# Fitting a minibinder to a LysR family regulator

How does a small helical protein grip a surface where oily side chains lie among charged and polar ones? It must cover the former without stranding the latter away from water or a partner. Here the surface belongs to a LysR family transcriptional regulator from Pseudomonadota, possibly a single domain of it. Every effect on binding described here, like every structure, is computed rather than measured.

Target sequence: MDRFLSIEAFVRVAETRSFAEAARQLGVTNSVVTHRVQQLERFIEAPLFHRSTRHVRLSEVGETYYKQCAEAVCMLTDLTAPMRG

Starting 94-residue minibinder: PSMRELVERSYRLMVEITRLKLAGETDVSAPSEALLAAMDELVAKVNRRGDPRLRRAYDRAFADVYFQLSRKEGLREILEDFREDAEEVLRLAQ

Structure prediction before any mutation:
């Protein structure tokens, strides 16, 4: 499992609340996003999302994990930015 | 395969996954991978048509695939939702 790709997919679904939109933004298909999220769930052994009336919502574990993952993704993005005061 | 054949294949795979889960199977990886492959083949055909209504119908029909693969509950409702939404995909694919 490529953990960075799985985390990236998870974060994008969490932020867009949509597997289809996350796939579009990442330049992949819904099946790829679904697969990556499933791999992450198998690794952490917990569901990351709930379905509520056809809506995607973070689980309690998902909320906690999202906070940790979003910090890591944000840090990688900042590493490509110029260092300034 | 045609869009109709891919939609029907997807439904059969969803039913198979549901039956395996209800029978207590813990490993549904083979039919799960087959479903994801069918979705990829179908979305490629949908995108080549360039019809945004067809793409939205596709997205709606497959919106719950993650839950189909990851849940033991609500699987019947997901199958019923797919059957209903897939009719619009087939109507627009004509």

In the starting design, our first running best, binder helix 2 lies along target residues T29 to H35. Helix 3 reaches the target's F19, V37, F49 and V56, while helix 4 meets its R51 and R54.

## L69Y

Problem: What happens when a leucine in binder helix 3 becomes a tyrosine?

Solution: L69Y is expected to reduce affinity sharply. The leucine only grazes target T34 and Q38, and the mutant cannot be placed reliably. The larger ring may not fit.

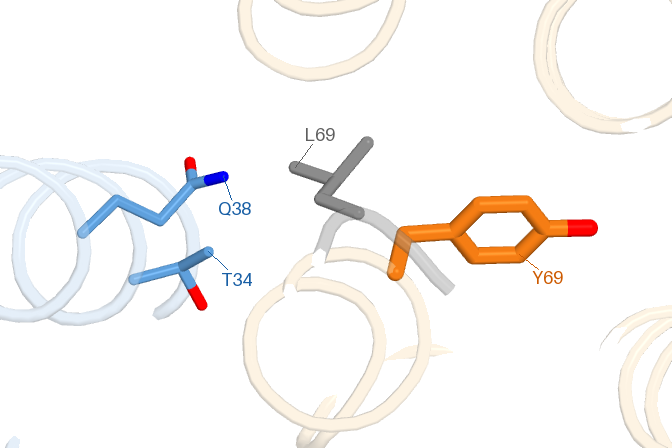
L69Y overlaid on the earlier pose, with the old side chain gray, the new one orange and target T34 and Q38 blue. Throughout, dashed lines are the polar contacts of just the one model drawn; the text counts only contacts that most of the models share.

## R71K

Problem: Can one positive side chain stand in for another in a binder loop?

Solution: R71K is expected to reduce affinity. The arginine has no stable partner at this stage, yet the lysine design finds no dependable pose. The contacts do not explain why.

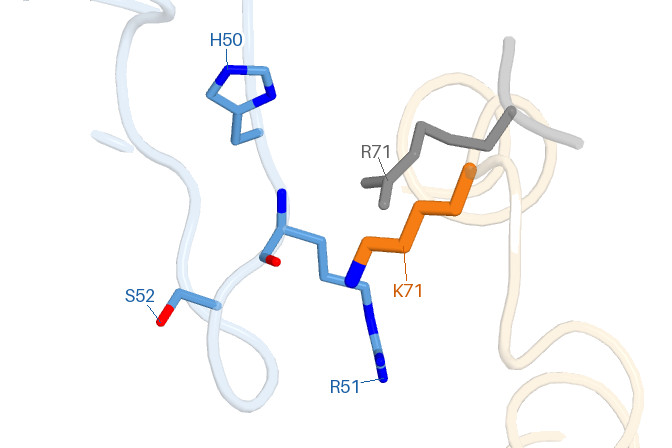
R71K overlaid on the earlier pose, near target H50, R51 and S52.

## D40S/D64N

Problem: What follows from neutralizing two aspartates, in binder helices 2 and 3?

Solution: A large reduction in affinity is expected for D40S/D64N. D40 hydrogen-bonds to target T29, and D64 forms a salt bridge with target R51. With both replaced, the docking becomes uncertain, though neither mutation can be singled out.

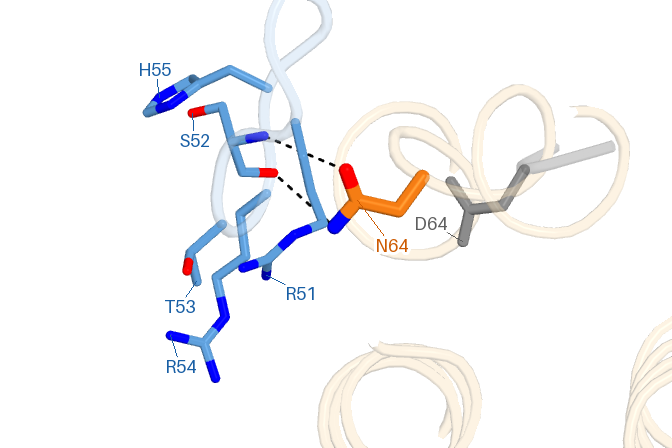
D64N beside target R51, S52, T53, R54 and H55.

## F62W/L69V

Problem: Suppose one side chain in helix 3 grows while another shrinks. What is the net effect?

Solution: F62W/L69V is expected to enhance affinity greatly and becomes the running best. Where F62 merely brushes target N30, W62 rests against F19, N30 and S31 and hydrogen-bonds to T34. Binder V69 just skims target Q38. Helix 2 also changes partners, with D40 trading its bond to target T29 for one to the S31 backbone. This design alone cannot divide the credit between the mutations.

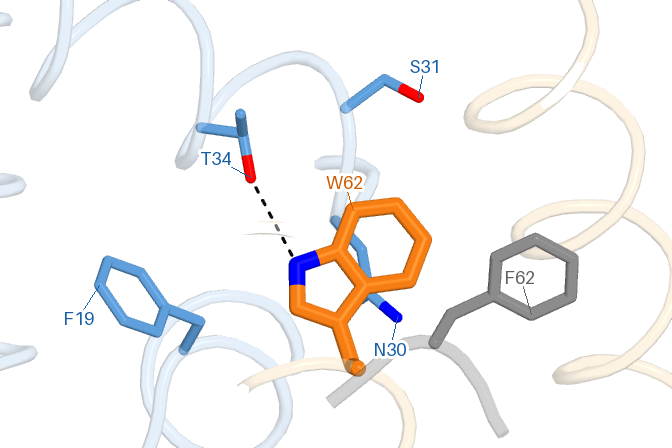
F62W among target F19, N30, S31 and T34.

## D59Q

Problem: How does a longer, neutral amide compare with an aspartate in helix 3?

Solution: Expect D59Q to reduce affinity substantially. D59 lies near the like charge of target E21, but it also contacts A20 and pairs with R24. Glutamine makes only glancing contacts, so the lost attraction probably outweighs any relief from repulsion.

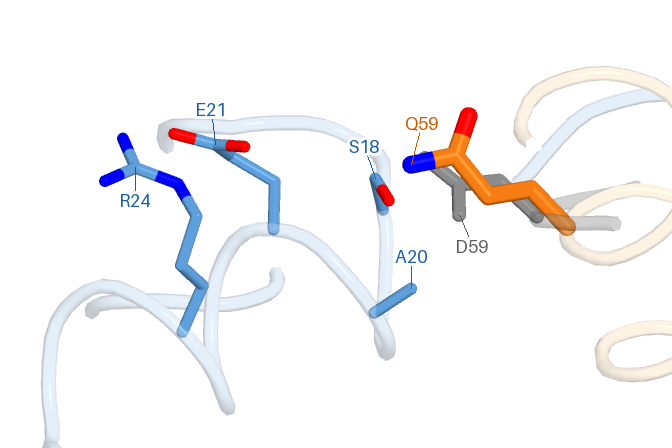
D59Q with target S18, A20, E21 and R24.

## A37N

Problem: What does a polar side chain do in place of an alanine in helix 2?

Solution: A37N is expected to leave affinity about the same and is not kept. Both residues scarcely reach target S31, and the amide gains no hydrogen bond to the target.

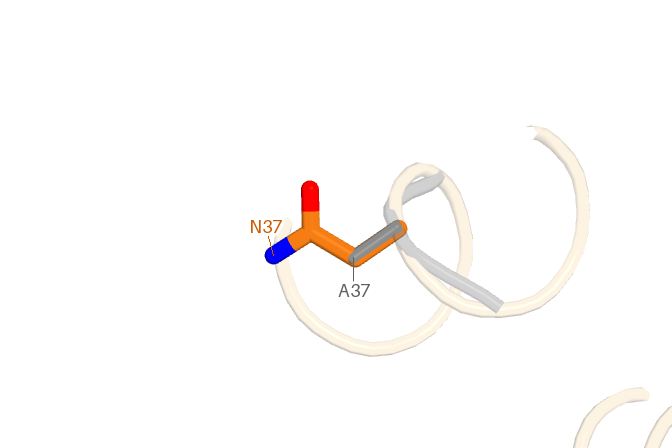
A37N, with no target residue near enough to draw.

## I78Y

Problem: And if a branched side chain in helix 4 becomes aromatic?

Solution: I78Y is expected to reduce affinity severely. Isoleucine lies against target R51, whereas tyrosine yields no trustworthy pose. This spot may call for a compact hydrophobic group.

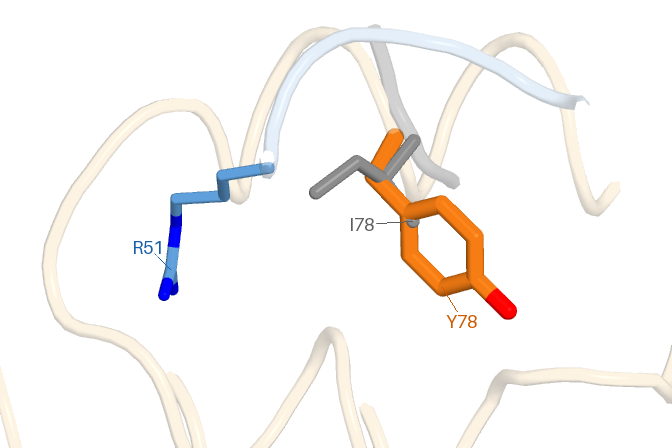
I78Y beside target R51.

## E84Y

Problem: What comes of exchanging an acid in helix 4 for a ring?

Solution: Little change in affinity is expected from E84Y, so E84 stays. Its salt bridge with target R54 gives way to a faint touch. That ion pair may contribute little, as is common where water competes.

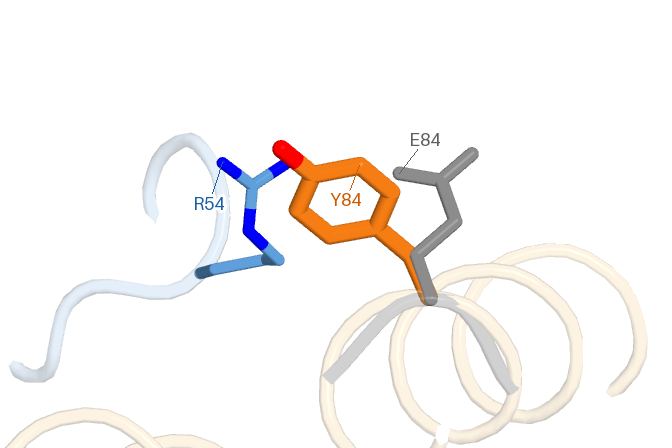
E84Y beside target R54.

## A63W

Problem: What if an alanine in helix 3 becomes the largest residue of all?

Solution: A63W is expected to enhance affinity and joins F62W/L69V in the running best. Alanine hardly reaches target F19 and V56. Tryptophan presses against both, along with V13, R17 and F49, and hydrogen-bonds to the R17 backbone. Indole offers a broad nonpolar face and an NH donor, which apparently suit this patch well enough to outweigh losses such as binder D59's salt bridge to target R24.

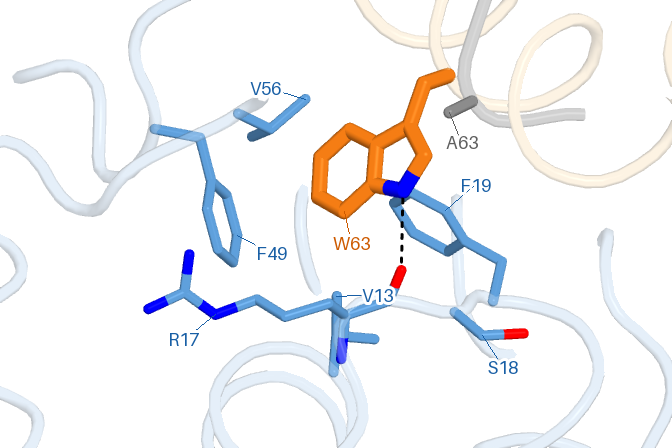
A63W among target V13, R17, S18, F19, F49 and V56.

## L36F/R55I

Problem: How do a new ring in helix 2 and one less charge in helix 3 add up?

Solution: With L36F/R55I, expected affinity holds roughly steady, and the pair is set aside. L36 contacts target T34 and bonds through its backbone to S31, while F36 spreads over S31, T34 and H35. Binder I55 gives up the salt bridge to target E21. The effects may cancel, or both may be small.

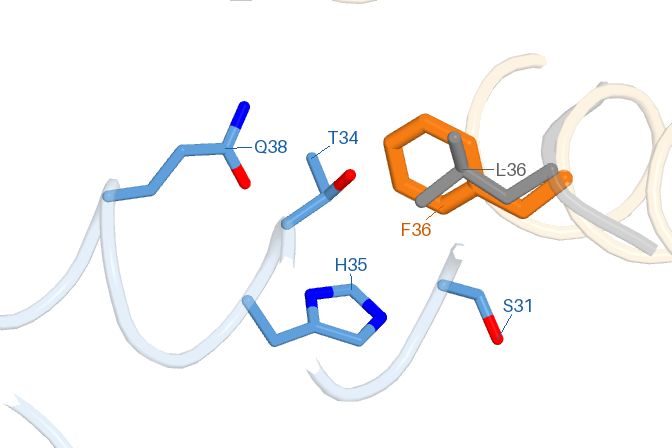
L36F with target S31, T34, H35 and Q38.

## L36K

Problem: What about a positive charge at that same helix 2 position?

Solution: L36K is expected to reduce affinity steeply. Lysine loses leucine's hold on target T34 and only brushes S31 and Q38. The links from binder E33 to target H35 and from binder R71 to target E41 also vanish. Together with the phenylalanine design, this suggests a need for nonpolar bulk.

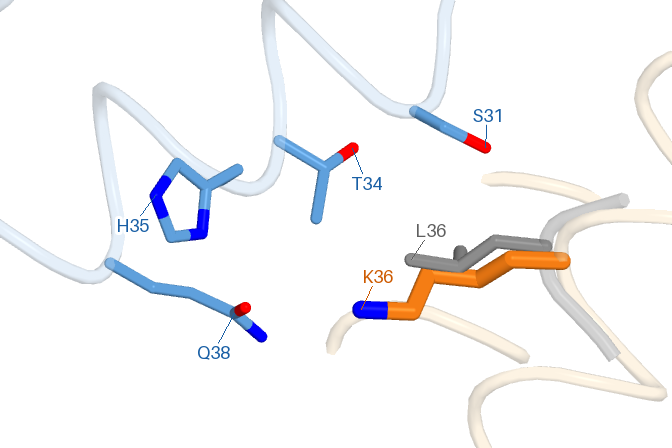
L36K with target S31, T34, H35 and Q38.

## D85Y

Problem: Does it matter if an aspartate in helix 4 becomes tyrosine?

Solution: D85Y is expected to make little difference to affinity and is not carried forward. In the running best, D85 has no lasting target contact. Tyrosine adds a hydrogen bond to target R54, perhaps worth no more than the bonds to water it replaces.

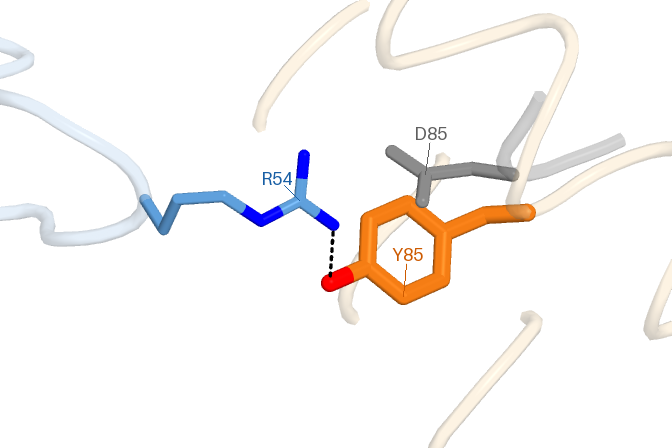
D85Y beside target R54.

## Y66F/R71Y

Problem: What happens if helix 3 sheds a hydroxyl while the following loop acquires a tyrosine?

Solution: Y66F/R71Y is expected to leave affinity essentially unchanged, so the running best stands. F66 keeps contact with target F19, V37 and F49 but cannot hydrogen-bond to E41. Binder Y71 replaces arginine's salt bridge to E41 with a hydrogen bond and adds another to the target's L48 backbone. One mutation may compensate for the other.

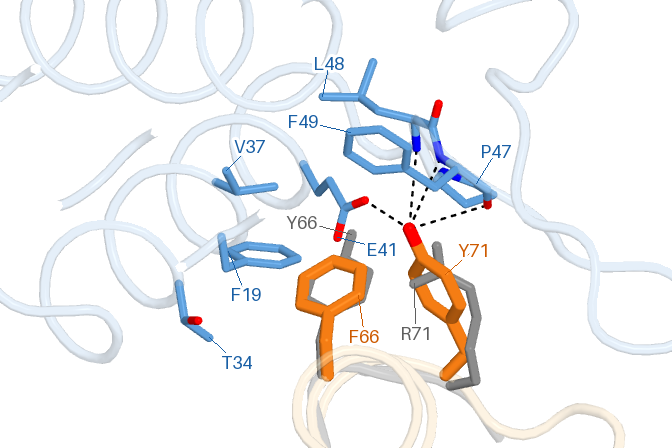
Y66F/R71Y with target F19, T34, V37, E41, P47, L48 and F49.

## W62F

Problem: With W63 next door in helix 3, what does returning position 62 to phenylalanine do?

Solution: W62F is expected to enhance affinity and gives a new running best. The smaller ring retains target F19 and N30 but loses the S31 contact and the T34 hydrogen bond. Binder Y66 now settles against T34, and binder R55 against target A20. Phenylalanine may leave its neighbors more room. The result also hints that L69V matters in the earlier paired gain, though it is never tested alone.

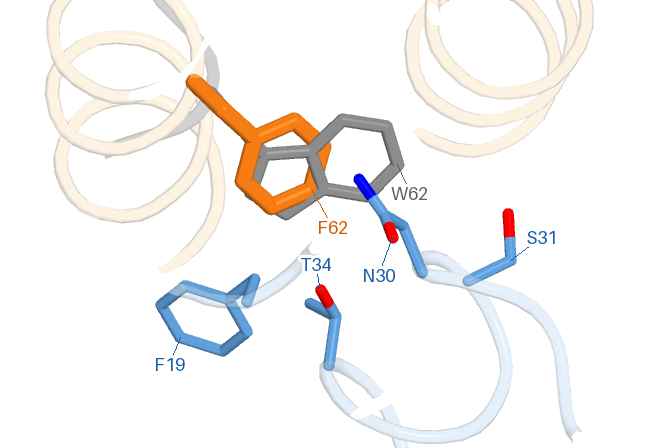
W62F among target F19, N30, S31 and T34.

## Y66F

Problem: How does removing this helix 3 hydroxyl play out with binder R71 retained?

Solution: On its own, Y66F is expected to reduce affinity greatly. Y66 nestles against target F19, T34, V37 and F49 and hydrogen-bonds to E41, but the mutant has no convincing pose. Perhaps E41 needs a hydroxyl partner, which Y71 supplies in Y66F/R71Y. That remains an inference, since the two designs also differ at position 62.

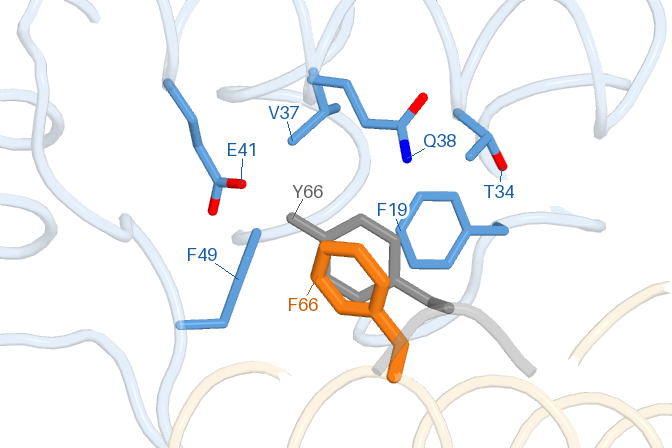
Y66F overlaid on the earlier pose, with target F19, T34, V37, Q38, E41 and F49.

## F67M

Problem: Can a flexible hydrophobic chain do the job of a ring in helix 3?

Solution: A major reduction in affinity is expected from F67M. Phenylalanine covers target F49, H50, R51 and V56, while methionine leaves the complex poorly defined. A flat, rigid face probably fits this surface better.

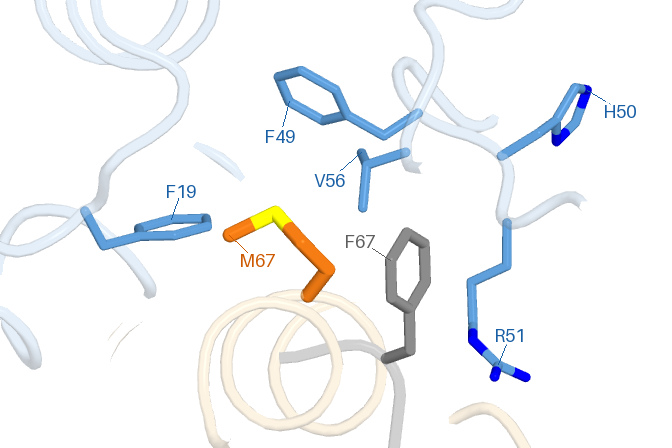
F67M overlaid on the earlier pose, with target F19, F49, H50, R51 and V56.

## A63W/L69V

The best design overall differs from the start only by A63W/L69V, because position 62 is back to phenylalanine. Its interface is confidently modelled, and the pair is expected to enhance affinity greatly over the starting design.

Final sequence: PSMRELVERSYRLMVEITRLKLAGETDVSAPSEALLAAMDELVAKVNRRGDPRLRRAYDRAFWDVYFQVSRKEGLREILEDFREDAEEVLRLAQ

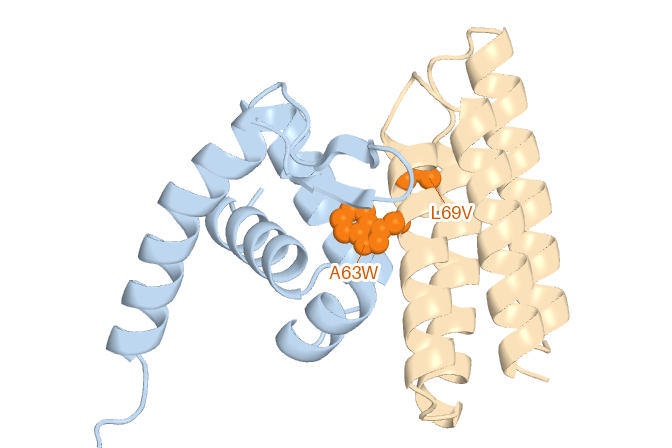
The final complex, with the target pale blue, the binder pale orange and the A63W/L69V side chains as orange spheres.

So what does this target want? The predictions favor an aromatic cluster on binder helix 3. W63 reaches the target patch around V13, F19 and V56, with phenylalanine beside it at 62. Y66 combines ring contacts with a hydroxyl for target E41, and F67 covers the target's strands.

Around that core, they favor a nonpolar residue at binder position 36, valine at 69, arginine at 71, isoleucine at 78 and aspartate at 59, with the D40 and D64 pair retained. Positions 37, 84 and 85 appear tolerant of the mutations tried. The predictions argue against lysine at 36 or 71, tyrosine at 69 or 78, methionine at 67, and removing the Y66 hydroxyl with nothing to replace it.